Engineer: The target is an Asp23/Gls24 family envelope stress response protein from Bacillota.

Its sequence: MAEYKQYITQIQENGSVMISEDVVATIVAHALSEVEGVGSLGIKPGVSIADFANKKNWGKGLKILIAEDNTLTIECGIMVCYGYSVVDVAKDVQAAVTASVESITGTKVESVSVNVCGIVHK

The starting minibinder, 89 residues long: SLEYYEEVAEYGEPLIVRAAEVDGVKYSAVIYRDPDDPRKLWNIVRRVDKDGNVTLGGIPVYSADFLVFLIKDPSKDVKKLFEEVMAQQ

Predicted complex (target, then binder):
Amino acid sequence: MAEYKQYITQIQENGSVMISEDVVATIVAHALSEVEGVGSLGIKPGVSIADFANKKNWGKGLKILIAEDNTLTIECGIMVCYGYSVVDVAKDVQAAVTASVESITGTKVESVSVNVCGIVHK
Amino acid sequence: SLEYYEEVAEYGEPLIVRAAEVDGVKYSAVIYRDPDDPRKLWNIVRRVDKDGNVTLGGIPVYSADFLVFLIKDPSKDVKKLFEEVMAQQ
Repeated sequence: MAEYKQYITQIQENGSVMISEDVVATIVAHALSEVEGVGSLGIKPGVSIADFANKKNWGKGLKILIAEDNTLTIECGIMVCYGYSVVDVAKDVQAAVTASVESITGTKVESVSVNVCGIVHK
Repeated sequence: SLEYYEEVAEYGEPLIVRAAEVDGVKYSAVIYRDPDDPRKLWNIVRRVDKDGNVTLGGIPVYSADFLVFLIKDPSKDVKKLFEEVMAQQ
């Protein structure tokens, strides 16, 4: 059985930081919105951070697992826009999510699994 | 020490907690989801001095850029964050 936390927890010399899985999910959703070719399930640019706080809006296609050592496992369900390479979009999602989460949170992303659930037409 | 600051979730579910003690004075900055409106987020800062006196300040959070700033800049200490919020009161 894997043991999972609700928060990334970091102890620093001058204090401590806790970051919730909801915040991580918000970072992931924002990263998805920046990848060309990602369709629905992505959060459009400019959406308020408060809109991301509701797990109901993102929880079906997005799963964040925080291990005891603060490493992250991320599962994303996406739709791909018609006319884009599914493989290329999935690779771009993996790269963008990894880069954004690691850059913003300072934590290691162990893996990003991308499930392409279908194609959307504009 | 972080666990103590988690106990101050009276304003809602904490999303980000930063806490530090500087020269015997305890500071925290917490991002809360508003308990009555899940679309509202607050940055609540707190100082507890050596005598136990509590000073609170708060501002609403309207953008992801501020949240990213709060997480990403480890050079900022919680005392400075407290002072910046209080200057905006």

Where do they meet?

Analyst: The binder's first strand pairs with the target strand running from Ser16 to Ser20, and its second helix lies against neighboring target helices. All structures and binding effects here, however plausible, are computed rather than measured.

Engineer: Each step mutates the running best, initially the starting binder. What does Ile16Glu do in the first strand?

Analyst: It gives a large predicted loss. Binder Ile16 rests against target Val23, whereas the variant has no reliable pose. A charged carboxylate probably suits this hydrophobic spot poorly.

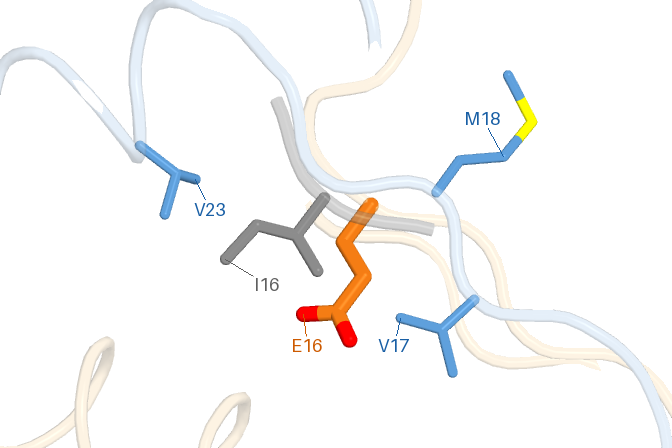
Ile16Glu, with the old side chain gray, the new one orange, and target Val17, Met18 and Val23 blue. The close-ups each come from a single predicted structure, whose polar contacts are dashed; only those that persist from model to model count as bonds in the text.

Engineer: And Val17Tyr, next door?

Analyst: That is predicted to be deleterious. Binder Val17 shares backbone hydrogen bonding with target Met18 and packs against it. With tyrosine the binder cannot be placed confidently, perhaps because the ring is too bulky there.

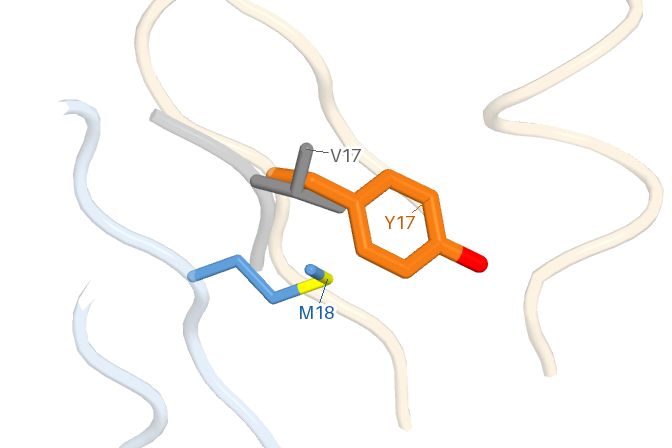
Val17Tyr beside target Met18.

Engineer: What about Ala19Glu, further along the strand?

Analyst: It is predicted to be beneficial and joins the running best. Glutamate keeps alanine's backbone pairing with target Ser16 and adds a hydrogen bond to that residue. Binder Glu21 also pairs with the backbone of target Asn14, so the strands may zip together further, although binder Arg33 loses its hydrogen bond to target Ala53.

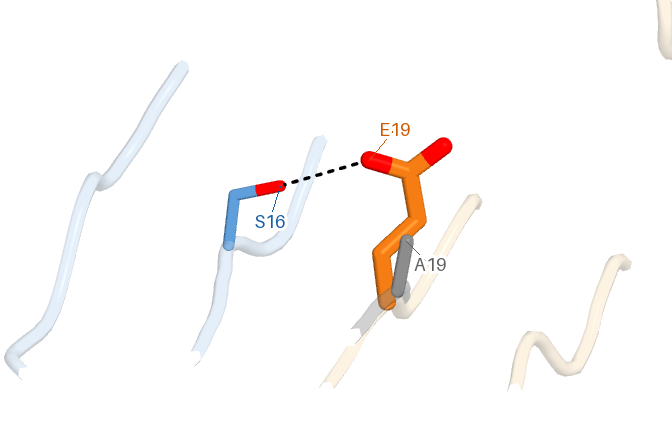
Ala19Glu beside target Ser16.

Engineer: How do Ala20Asp in that strand and Ile71Leu in the second helix fare together?

Analyst: They are computed to be strongly unfavorable. Binder Ala20 only grazes target Asn14 and Gly15, as binder Ile71 does target Ile19, Ile104 and Thr105. Such light contacts don't explain why the variant lacks a dependable pose, and neither mutation can be blamed alone.

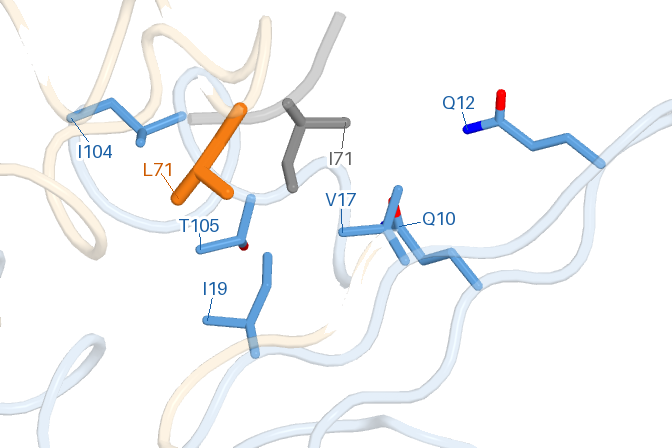
Ile71Leu, overlaid on the earlier pose, near target Ile19, Ile104 and Thr105.

Engineer: What does Val17Ile do?

Analyst: It brings a predicted gain and is carried forward with Glu19. Backbone pairing and packing with target Met18 persist, while binder Leu67 now reaches target Ile27 and His30. Isoleucine keeps valine's strand-friendly beta branch, and its extra carbon may fill the space better.

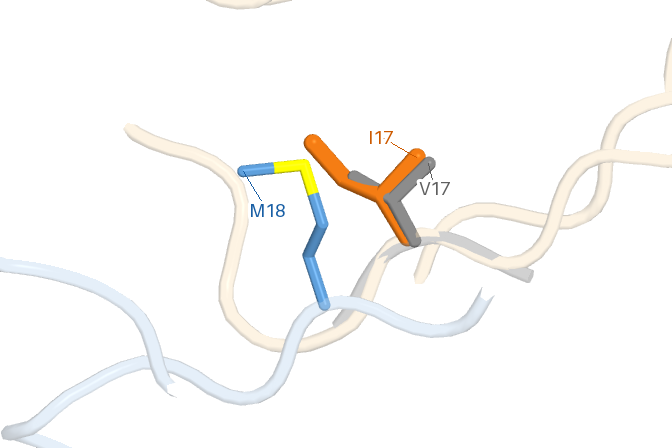
Val17Ile beside target Met18.

Engineer: And Pro14Asp with Leu15Val, where a loop enters the first strand?

Analyst: The predicted loss is large. Binder Pro14 hydrogen-bonds through its backbone to target Tyr7, and binder Leu15 pairs with target Ser20 and touches target Asp22. No trustworthy pose remains afterward. Losing proline's rigidity or leucine's reach could be responsible.

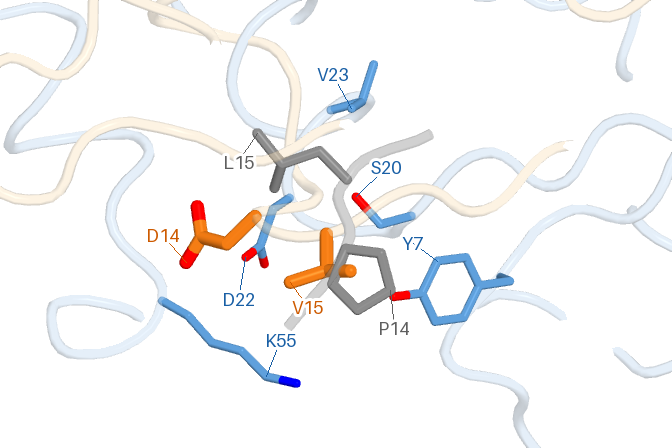
Pro14Asp and Leu15Val, overlaid on the earlier pose, near target Tyr7, Ser20 and Asp22.

Engineer: What happens with Ile16Trp?

Analyst: The variant is predicted to bind more weakly. Tryptophan keeps the contact with target Val23 and adds target Val17 and Ile19, but binder Phe66 leaves target Val23 and Thr26. The large ring may make its contacts at the expense of nearby packing.

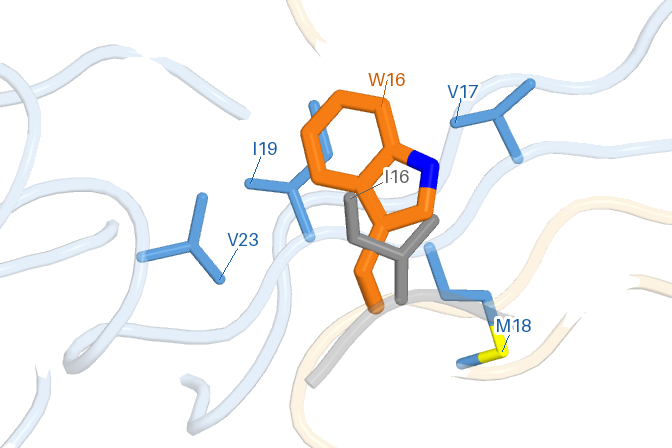
Ile16Trp among target Val17, Met18, Ile19 and Val23.

Engineer: And Leu70Ile, in the second helix?

Analyst: It is predicted to be neutral and is not kept. Binder Leu70 sits against target Val23, Ile27 and Ile104, while isoleucine makes no lasting contact. That particular packing appears dispensable.

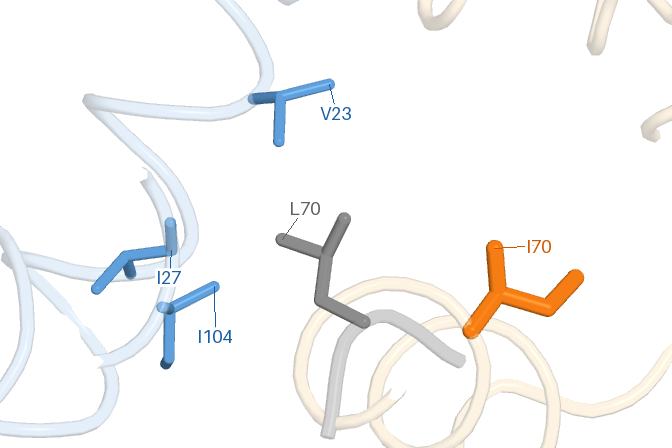
Leu70Ile near target Val23, Ile27 and Ile104.

Engineer: How about Leu15His with Arg18Tyr, both in the first strand?

Analyst: Together they are predicted to be strongly deleterious. Histidine retains leucine's contacts and adds target Val23, and tyrosine lies against target Val17 as arginine does. Binder Phe66 loses target Thr26, but the contacts don't account for so large an effect.

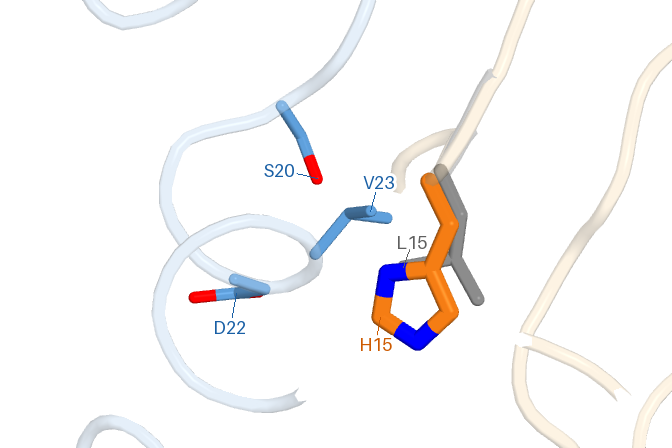
Leu15His beside target Ser20, Asp22 and Val23.

Engineer: What does Asp65Asn do in the second helix?

Analyst: It is computed to be unfavorable. Neither residue steadily touches the target, yet binder Phe66 and Leu67 lose packing on the target helix spanning Val23 to Ile27, despite new contacts from binder Ile71 and Lys72. Removing the charge may alter how the binder's helix sits.

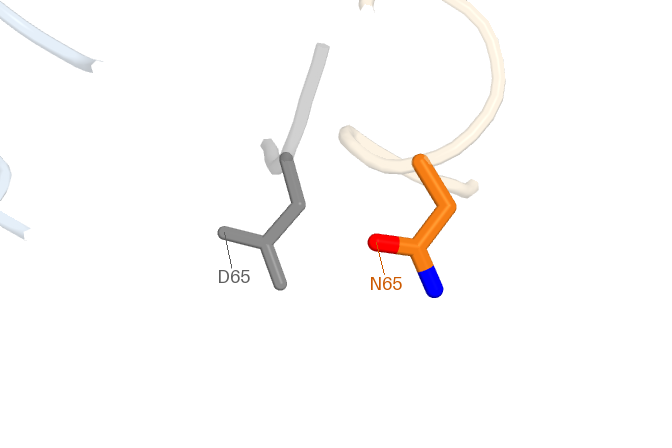
Asp65Asn, with the old binder overlaid on the new pose and no target residue close enough to draw.

Engineer: And Asn43Leu in the third strand, with Ala64Phe in the second helix?

Analyst: The pair is predicted to be neutral, so neither is kept. Binder position 43 has no steady target contact either way. Unlike alanine, binder Phe64 reaches target Thr26, Ile27, His30 and Ile104, but binder Phe66 loses target Val23 and Thr26, possibly an even trade.

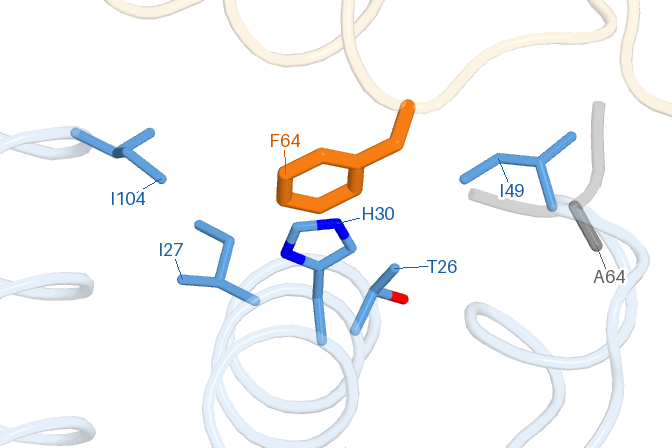
Ala64Phe, with the old binder overlaid on the new pose, near target Thr26, Ile27, His30 and Ile104.

Engineer: What about Ser75Pro, in a loop?

Analyst: That gives a large predicted loss. Binder Ser75 merely brushes target Gln12, yet the variant finds no convincing pose. The loop's shape may depend on this residue.

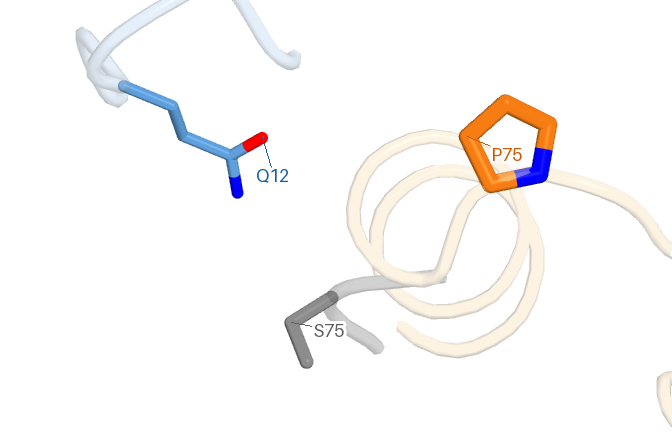
Ser75Pro, overlaid on the earlier pose, near target Gln12.

Engineer: And Ser75His?

Analyst: It is predicted to bind far more weakly too. Again the pose is uncertain, so proline's backbone constraint cannot be the whole story. The loop may need a small polar residue, though the contacts don't establish that.

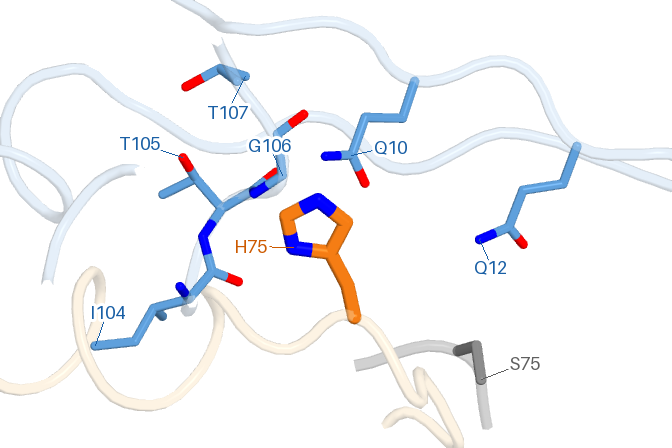
Ser75His, overlaid on the earlier pose, near target Gln10, Gln12 and Ile104 through Thr107.

Engineer: What does Phe69Tyr do in the second helix?

Analyst: Predicted binding is about unchanged, and phenylalanine stays. Neither ring holds a target contact, which may be why the hydroxyl is tolerated, even with some packing lost elsewhere.

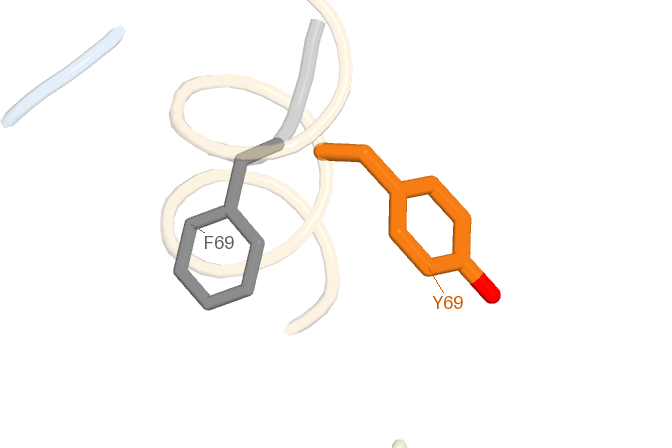
Phe69Tyr, with no target residue close enough to draw.

Engineer: How does Ile17Leu compare with the running best?

Analyst: It is a predicted loss. Leucine still pairs and packs with target Met18, but the pose shifts: binder Leu2 and Phe66 lose contacts while binder Ile71 and Lys72 gain others. Since tyrosine also fares poorly here, beta branching seems to matter.

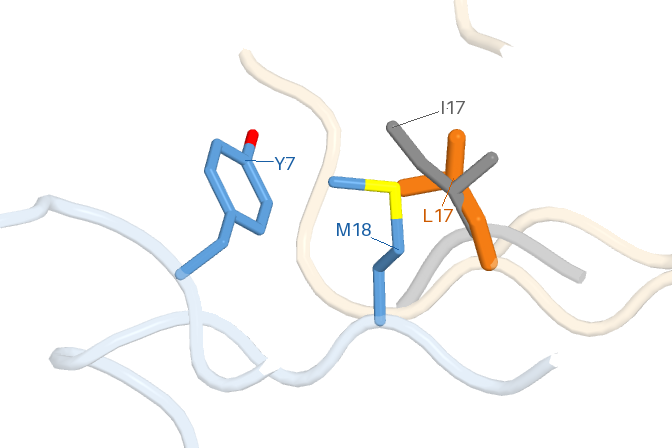
Ile17Leu near target Tyr7 and Met18.

Engineer: And Glu13Leu, in the loop before the first strand, with Leu15Tyr?

Analyst: The combination is predicted to be deleterious. Binder Leu13 removes a negative charge near target Asp22 but only skims target Gln6 and Tyr7. Binder Tyr15 keeps leucine's contacts and adds target Val23. Packing lost by binder Phe66 and Leu67 may outweigh any relief of repulsion.

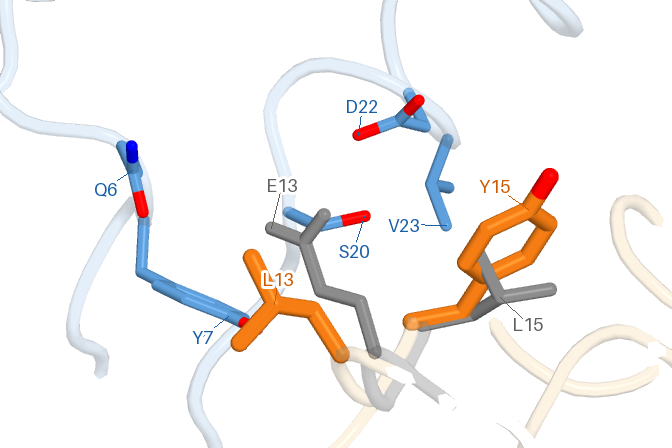
Glu13Leu and Leu15Tyr near target Gln6, Tyr7, Ser20, Asp22 and Val23.

Engineer: What about Ile16Tyr with Ala64Phe?

Analyst: They are computed to be favorable, and both are kept. Binder Tyr16 trades target Val23 for target Val17 and Ile19, while binder Phe64 covers target Thr26, Ile27, His30 and Ile104, where alanine has no steady contact. Binder Arg33 gains hydrogen bonds to the backbone of target Ala50 and Ala53, though binder Phe66 loses packing. The rings plausibly cover complementary hydrophobic patches, but neither appears alone, so the credit belongs to the pair.

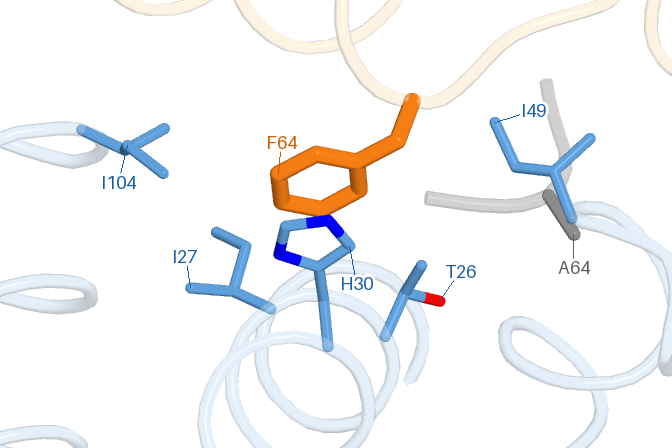
Ala64Phe, with the old binder overlaid on the new pose, among target Thr26, Ile27, His30, Ile49 and Ile104.

Engineer: Which design is best overall?

Analyst: The one carrying Ile16Tyr, Val17Ile, Ala19Glu and Ala64Phe. It is predicted to bind far more tightly than the start, with a confidently modelled interface.

Its sequence: SLEYYEEVAEYGEPLYIREAEVDGVKYSAVIYRDPDDPRKLWNIVRRVDKDGNVTLGGIPVYSFDFLVFLIKDPSKDVKKLFEEVMAQQ

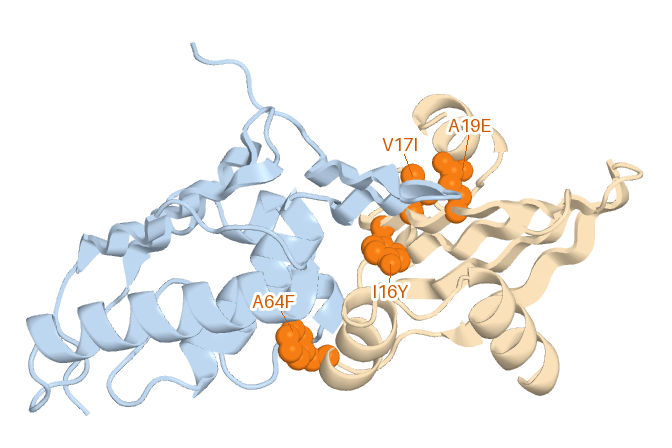
The final complex, with the target pale blue, the binder pale orange and the mutated side chains as orange spheres.

Engineer: So what does this target want from a binder?

Analyst: The predictions favor a binder strand, positions 15 to 21, paired with the target backbone from Ser20 back to Asn14. Binder position 17 does best with a beta-branched hydrophobe, especially isoleucine, against target Met18, and position 19 with glutamate hydrogen-bonding to target Ser16. They also favor binder Tyr16 and Phe64 together, the first on target Val17 and Ile19, the second on the helical patch around target Ile27 and Ile104, supported by binder Leu67, Val68 and Ile71.

In the binder, they disfavor glutamate or tryptophan at 16, tyrosine or leucine at 17, and the paired mutations that replace Leu15 or Ala20 and Ile71. They also favor keeping Asp65 and Ser75, although these hardly meet the target. Extra contacts alone do not ensure a predicted gain, especially when packing is lost elsewhere.